# Substitutions in a minibinder against a short-chain dehydrogenase/reductase

Target, a Pseudomonadota oxidoreductase of this family: MLMTVMGRDSSASYYGELAGVRALITGLSPTCGVDIARKFADHRARLVVHADAISPEMDAITTVLAERASEVKLFTDACRDTESAVRFAQTAVQAYGSLDVVINLVDISEDEMAAHSDMADVEDLVAEKLTMPVHVTRIVANRMRLTLNEGMVLNVLKLPAPRTYAQAAMAGIARQALAAVTRGEAQQWAPQGIRVNAVAPTTTVVDEFTPPTSEPDIAALALYLATKPARSLTGQVFDAAGMARRGC

Starting binder, 90 residues: MSDYEELEEIIKEIVENLKNGDKESAVEKLNELAEKLTELGLIEEGDFLYDVAAKLVKEEGIDEEEALQILFGFAAFIKFLKYVKELRKQ

A model of the two together, with the target as the first chain:
């Protein structure tokens, strides 16, 4: 018996009810969300995927997803402003008639966290990163309402480990912004059976040996949140650290 | 003026004070910003800004440039919250 490997938390990983689930994943890249997308594909979900850029790596990822998922539709159009984000969301919501699950991936890189000389540059970064998730959620949730479909939205924030006091502050700010959006949307959509949750990193500065957030653990959480047993979970902001660290 | 617009104005004043080398005025306004964030229920953010103000006074741990980076983040945060609030009215 494969007791050690099979007896860990991985033993509860497959949810047959997710076969055919219509899932939208926005912000997918070779460095963010691949494990999440693959877990839904392994469950035979029907996927709509938005990626910011075309690349050989994204082509390879899409091929793997298509081999496992029930269906995959890839979109790579730029969605940097309100108009383009709205048009994308309207298109995505029609791909399979409606959607059941939305995973919004917000990934801020080390280069993007670098010091800025101008307030406007930081404001533009926030707008660039959050415009699509905000409009996707509004449009998809309204479609779910109109089609009398229960649903789940998960906002995933990924940040580099903070190296400076200012970067730790930015991480905290990003977490609080996501929390405010998540709680407000959860309250708005709860009467319609539409749940809105988030995963965000801890804001505590940790030593250099603290392991980074495990994307497979986030993927496991995302799968669980998409299931019927998770119907009571809305408005929650989950710590991305999982079982590694608690608040300092 | 909305609460968010008031916060934005305070942030702009702090940024200007720091750029002009007026650390004493910047610290005073940082404490004002922290108090207002706390009144709005943003307790952790308020506590953090109180700490920033203290570190800037002591000249240990942070300098004016690092304080500017922190304020750029808060400005973006407040602008985003305004945007989301306005979207939800539609």

The target site is mostly helical. Val122, Val126, Leu130, Ile173 and Ala177 form a nonpolar surface, bordered by Met119, Glu123, His135, Arg138, Tyr165 and Gln176. The binder faces it with helices 3 and 4. All structures and effects described here come from computation, not experiment.

## Design 1: E44L/E66D/A76D/F80M

Q: What follows from E44L in helix 3 together with E66D/A76D/F80M in helix 4?

A: The set is predicted to diminish binding sharply, leaving no reliable model of the complex. Binder Ala76 originally rests against target Val122, Glu123 and Val126, where aspartate plausibly suffers both burial and repulsion. The other substitutions may also contribute.

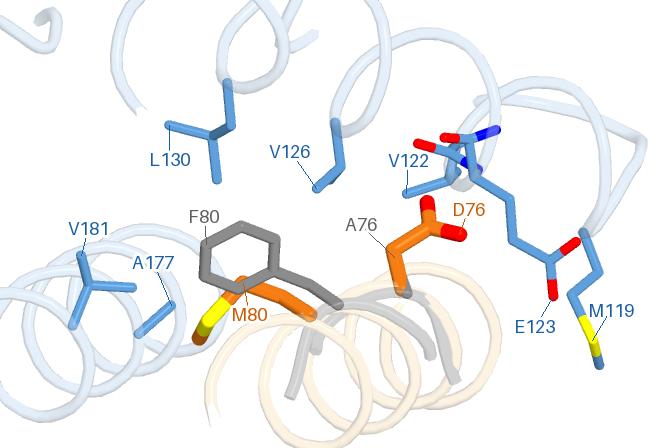
F80M and A76D, overlaid on the earlier pose near target Glu123, Val126 and Leu130, with old side chains gray, new ones orange and target residues blue. Dashes in these pictures mark polar contacts in a single prediction; a bond that most other predictions lack is treated as absent in the text.

## Design 2: F80I

Q: How does F80I alone fare?

A: It is predicted to be highly deleterious. Binder Phe80 spans target Val126, Leu130, Val134, Ala177 and Val181, while the isoleucine variant cannot be placed with confidence. Reach and shape seem to matter alongside hydrophobicity.

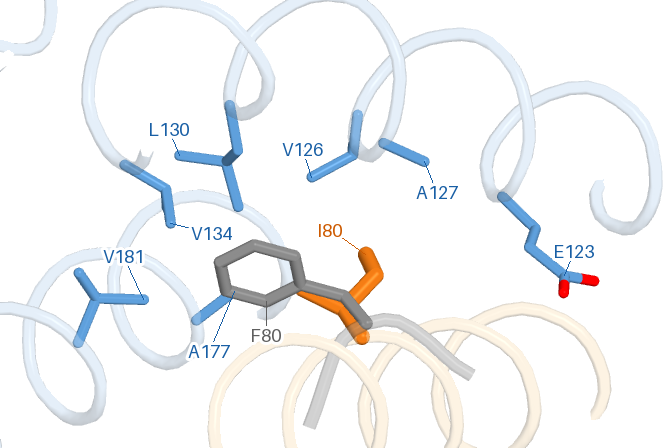
F80I beside target Val126, Leu130 and Val134.

## Design 3: K55Y/A75I/F77L/K79I

Q: What does K55Y/A75I/F77L/K79I do across helices 3 and 4?

A: Predicted binding diminishes greatly, and the binding mode becomes uncertain. The set removes binder Lys79's salt bridge to target Glu123 and shrinks Phe77, which lies against target Ile173 and Ala177. No single cause is isolated.

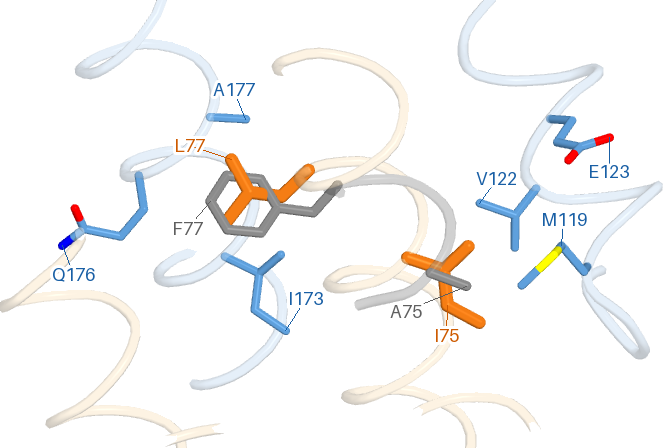
F77L and A75I with target Met119, Ile173 and Ala177.

## Design 4: F72K

Q: F72K puts a positive charge in helix 4. What results?

A: The substitution is predicted to be strongly deleterious. Binder Phe72 covers target His116 through Met119, plus Val122. With lysine no dependable pose emerges, perhaps because that nonpolar cover is lost.

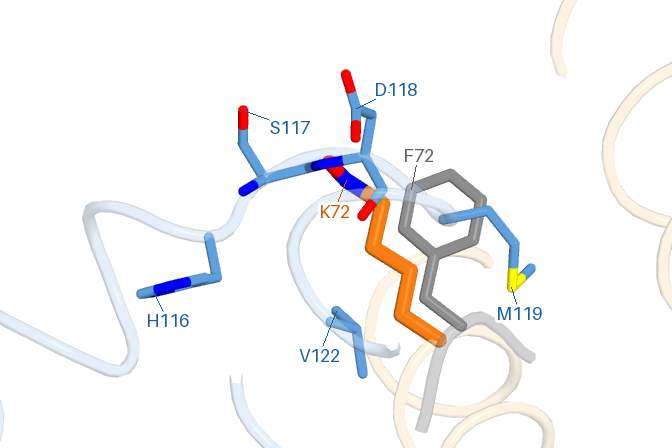
F72K beside target His116, Asp118 and Met119.

## Design 5: F72D

Q: What about the opposite charge, F72D?

A: This too is predicted to diminish binding severely, again without a trustworthy pose. Since both charges fare poorly, the cost of burying a charge is a likelier explanation than repulsion from target Asp118 alone.

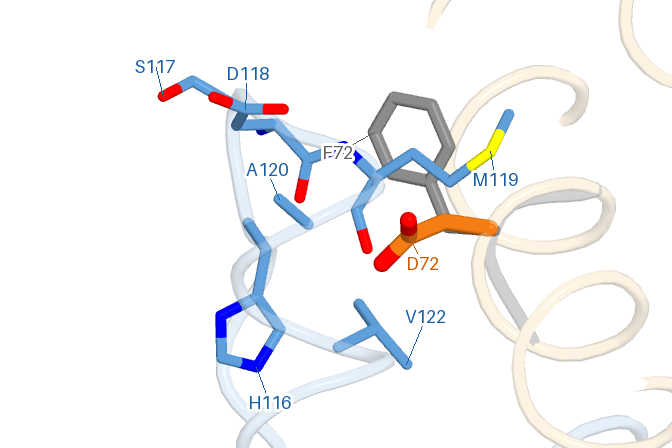
F72D, superposed on the earlier pose, near target Asp118 and Met119.

## Design 6: G73I

Q: G73I adds a side chain to helix 4. What is the effect?

A: It is predicted to boost binding greatly and is carried forward. Glycine only grazes target Val122, Met170 and Ile173, whereas isoleucine nestles against them and against Ala166 and Ala169, apparently filling a hydrophobic hollow. Meanwhile, the hydrogen bond to target Gln176 passes from binder Glu44 to Glu45.

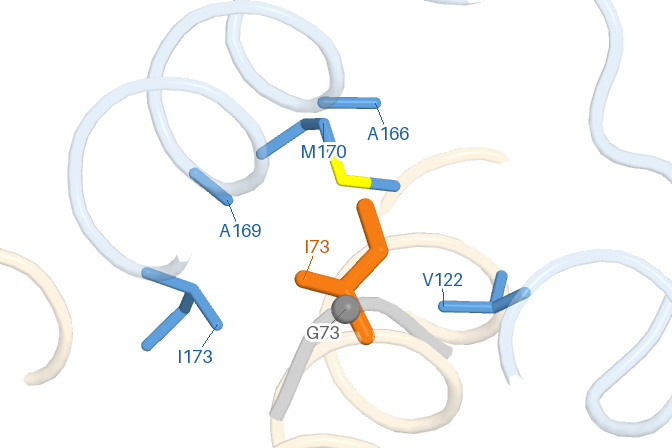
G73I among target Val122, Ala166, Met170 and Ile173.

## Design 7: F72Y/F74Y

Q: How does F72Y/F74Y, adding ring hydroxyls, compare with the best design so far?

A: The pair is predicted to be beneficial and joins G73I. Binder residue 72 still meets target Asp118 and Met119, and residue 74 still meets target Ile173, so the contacts do not explain the gain.

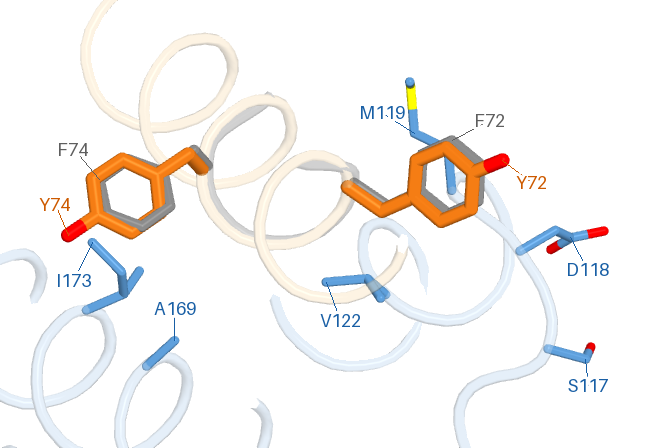
F72Y/F74Y with target Asp118, Met119 and Ile173.

## Design 8: I70A/Y72A

Q: What happens when I70A/Y72A shortens two helix 4 side chains?

A: Binding is predicted to diminish steeply, with no credible docking. Binder Ile70 leans on target Tyr165, Ala166 and Ala169, and Tyr72 on target Asp118 and Met119. Methyl groups probably cannot replace that packing.

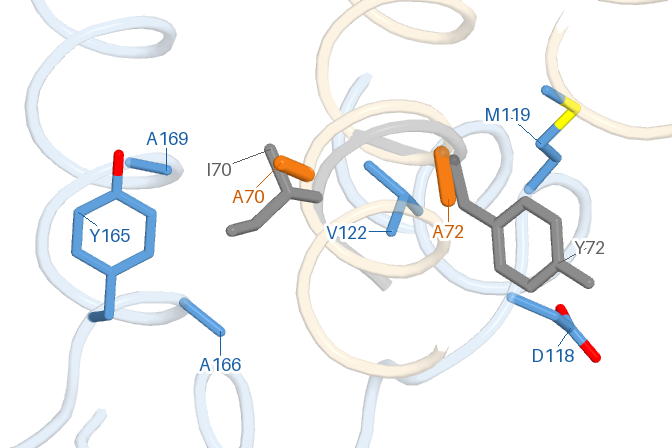
I70A/Y72A near target Met119, Tyr165 and Ala169.

## Design 9: L42D/E45N/I62V/L71A

Q: L42D/E45N/I62V/L71A alters loop positions and both facing helices. How does it fare?

A: It is predicted to boost binding, and all four substitutions are kept. Binder residue 45 trades a hydrogen bond with target Gln176 for one with the backbone of target Gly172. In the binder's loops, Asp42 and Val62 retain contact with target Gln176 and Tyr165, respectively, while residue 71 has no stable partner before or after. Credit cannot be divided among them.

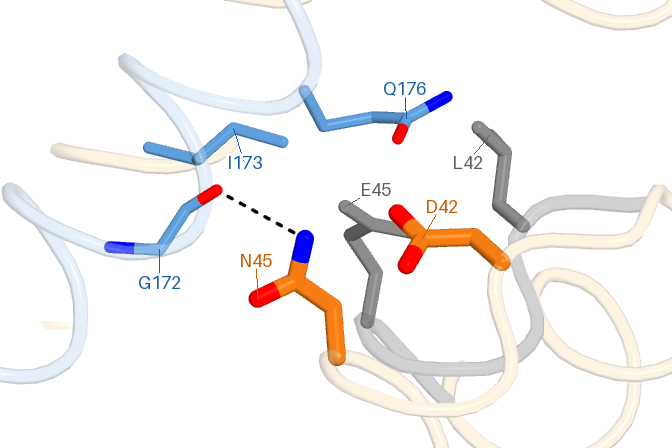
E45N and L42D beside target Gly172 and Gln176.

## Design 10: E66L/Y72M/I73G/A75K

Q: What is the outcome of E66L/Y72M/I73G/A75K, all in helix 4?

A: It is predicted to be very deleterious. Binder Leu66 loses glutamate's hydrogen bonds to the target backbone at Tyr165 and Ala166, Met72 keeps only target Met119, and Lys75 loses that same partner. Restoring Gly73 empties the hollow, a likely contributor given design 6.

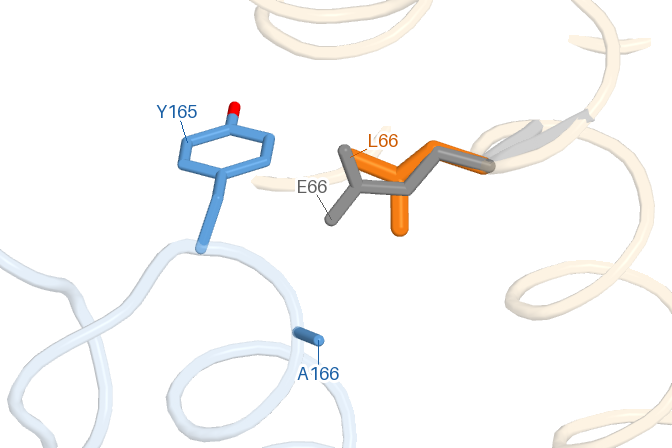
E66L by target Tyr165 and Ala166, with the old binder overlaid on the new pose.

## Design 11: E66F/L87D

Q: What does E66F/L87D do at opposite ends of helix 4?

A: The pair is predicted to diminish binding drastically, leaving the pose unresolved. Phenylalanine cannot make binder Glu66's hydrogen bonds. Aspartate replaces a leucine lying against target His135 and Arg138, and any attraction to that arginine appears insufficient to compensate.

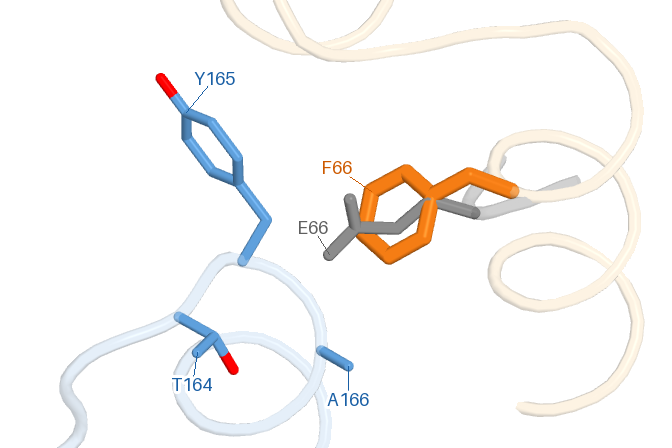
E66F beside target Thr164, Tyr165 and Ala166.

## Design 12: F80T/V84I

Q: F80T/V84I shrinks one helix 4 residue and enlarges another. What is the balance?

A: The net effect is predicted to be deleterious. Binder Thr80 keeps target Val126 but no longer reaches Leu130 or Val134. Binder Ile84 adds target Thr131, seemingly too little to offset the missing ring.

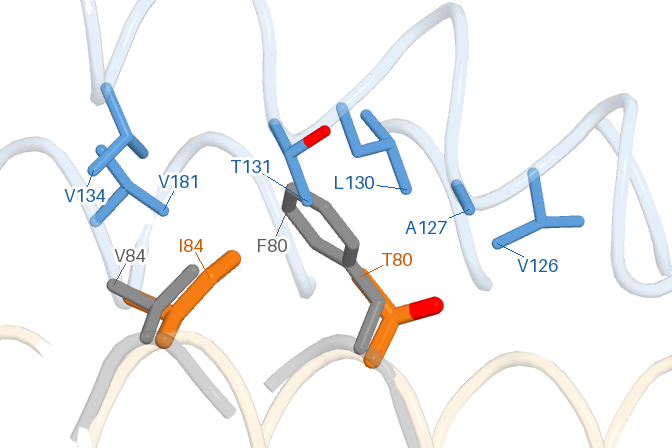
F80T/V84I with target Val126, Leu130, Thr131 and Val134.

## Design 13: F48N/L87P

Q: How does F48N/L87P, in helices 3 and 4, perform?

A: It is predicted to diminish binding. Binder Asn48 gives up the ring's contacts with target Tyr165, Ala168 and Ala169, merely brushing Thr204. Binder Pro87 releases target His135 and Arg138 and may distort its own helix.

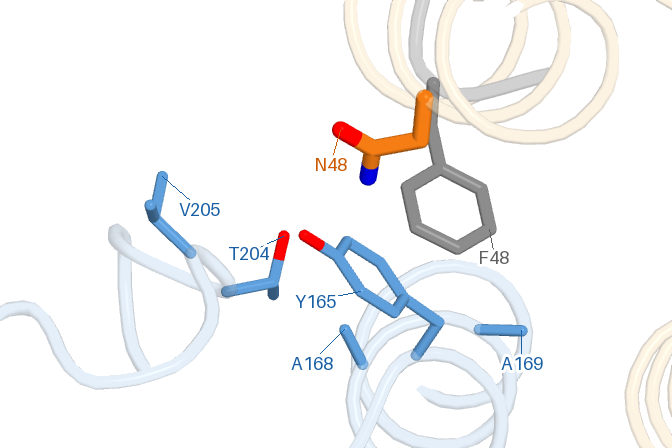
F48N near target Tyr165, Ala169 and Thr204.

## Design 14: Y72M

Q: What does Y72M do by itself?

A: It is predicted to be neutral, so tyrosine stays. Methionine preserves the contacts with target Asp118 and Met119, suggesting that a large, mostly nonpolar side chain suffices without a ring. The loss in design 10 therefore probably involves its other substitutions.

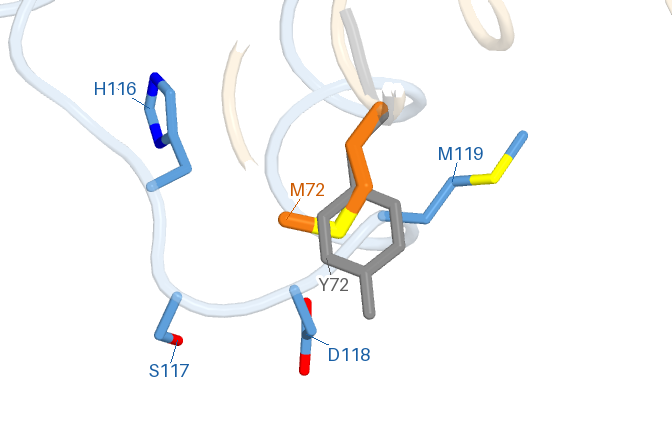
Y72M beside target Asp118 and Met119.

## Design 15: N45V/D51W

Q: N45V/D51W makes helix 3 more hydrophobic. What follows?

A: The change is predicted to be deleterious. Binder Val45 touches target Gln176 but forfeits the hydrogen bond to Gly172. Binder Trp51 settles on target Tyr165 as binder Lys55 leaves it, so it may only exchange one contact for another.

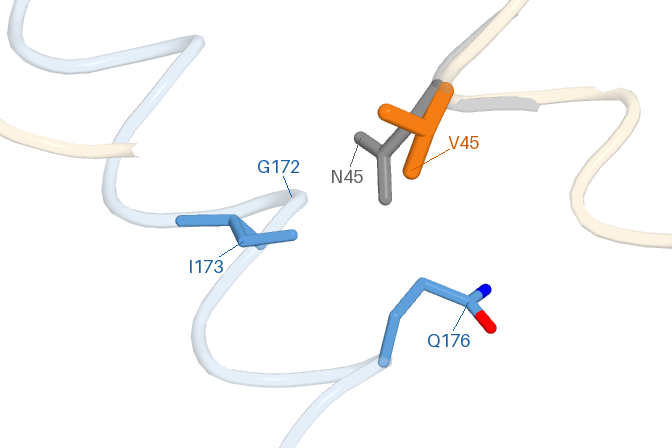
N45V with target Gly172 and Gln176.

## Design 16: D42H/Y72N/F77I/Y83D

Q: What comes of D42H in a loop plus Y72N/F77I/Y83D in helix 4?

A: Predicted binding diminishes sharply. Binder Ile77 keeps target Ile173 and Ala174 but loses Val126, Leu130, Met170 and Ala177. Binder Asp83 drops the hydrogen bonds to target Thr82 and His135, and Asn72 loses target Asp118. A new hydrogen bond from binder His42 to target Gln176 apparently cannot make up for this.

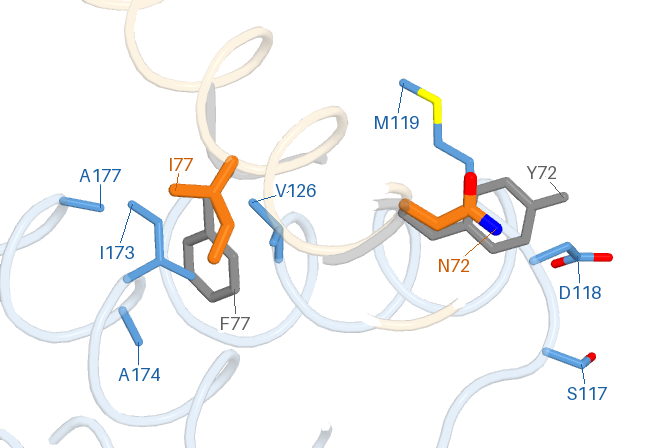
F77I and Y72N near target Met119, Val126 and Ile173.

## Design 17: I73E/Y74A

Q: How does I73E/Y74A, at adjacent helix 4 positions, turn out?

A: It is predicted to be severely deleterious, and the binder docks differently. Binder Glu73 abandons target Val122, Ala166 and Met170 for Gly172, Gln176 and a salt bridge with Arg246. Binder Ala74 loses target Ala169 and Ile173. The hollow plausibly rejects a charge.

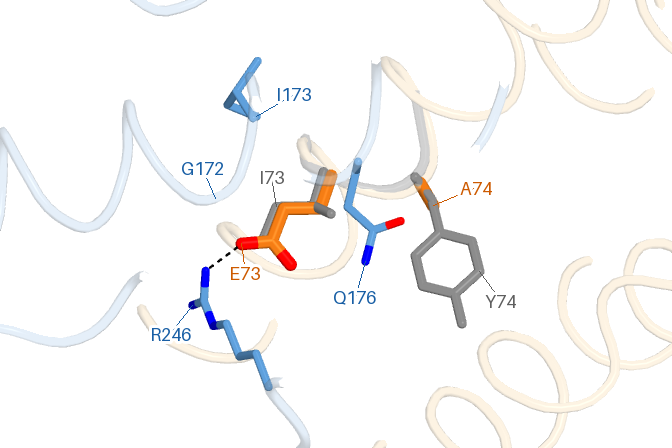
I73E/Y74A near target Gln176 and Arg246, with the old binder superposed on the new pose.

## Design 18: I73W/K79P

Q: What does I73W/K79P do within helix 4?

A: It is predicted to diminish binding greatly. Binder Trp73 newly reaches target His116, Leu125 and Val126, but Pro79 removes the salt bridge to target Glu123 and may kink the binder helix. Tryptophan's own effect remains unknown.

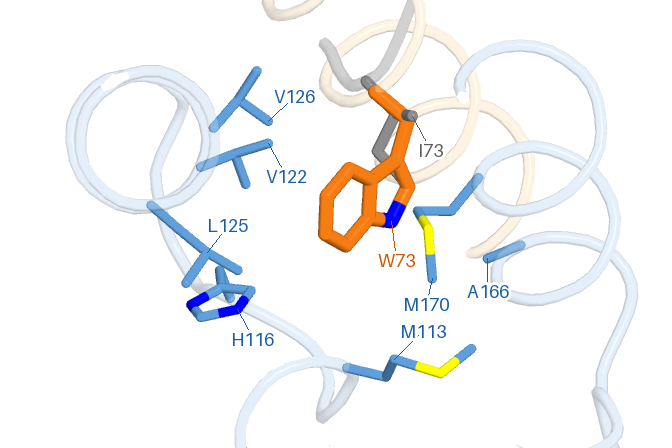
I73W among target His116, Val122, Leu125 and Met170.

## The resulting binder

The best overall is design 9, carrying L42D/E45N/I62V/L71A/F72Y/G73I/F74Y. It has a confidently modelled interface and is predicted to bind far better than the start.

Its sequence: MSDYEELEEIIKEIVENLKNGDKESAVEKLNELAEKLTELGDIENGDFLYDVAAKLVKEEGVDEEEALQIAYIYAAFIKFLKYVKELRKQ

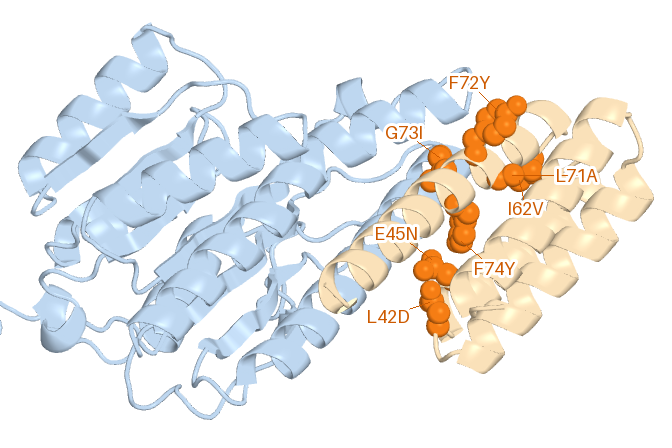
The final complex, with the target pale blue, the binder pale orange and substituted side chains as orange spheres.

## What this target wants

The predictions favor a hydrophobic face on binder helix 4. The clearest evidence supports isoleucine at 73, phenylalanine at 80 and a large uncharged residue at 72, such as tyrosine or methionine. Combined substitutions also suggest keeping Ile70, Phe77 and Leu87, along with Phe48 in helix 3.

Around that face, the favored design places polar partners: binder Asn45 and Glu66 bond to the target backbone, Lys79 pairs with target Glu123, and Tyr83 bonds to target Thr82 and His135. None of these is tested alone.

The predictions argue against charge at 72 and smaller side chains at 73 or 80. More tentatively, they disfavor acids at 73 or 76, prolines in helix 4, and trading polar contacts for nonpolar bulk.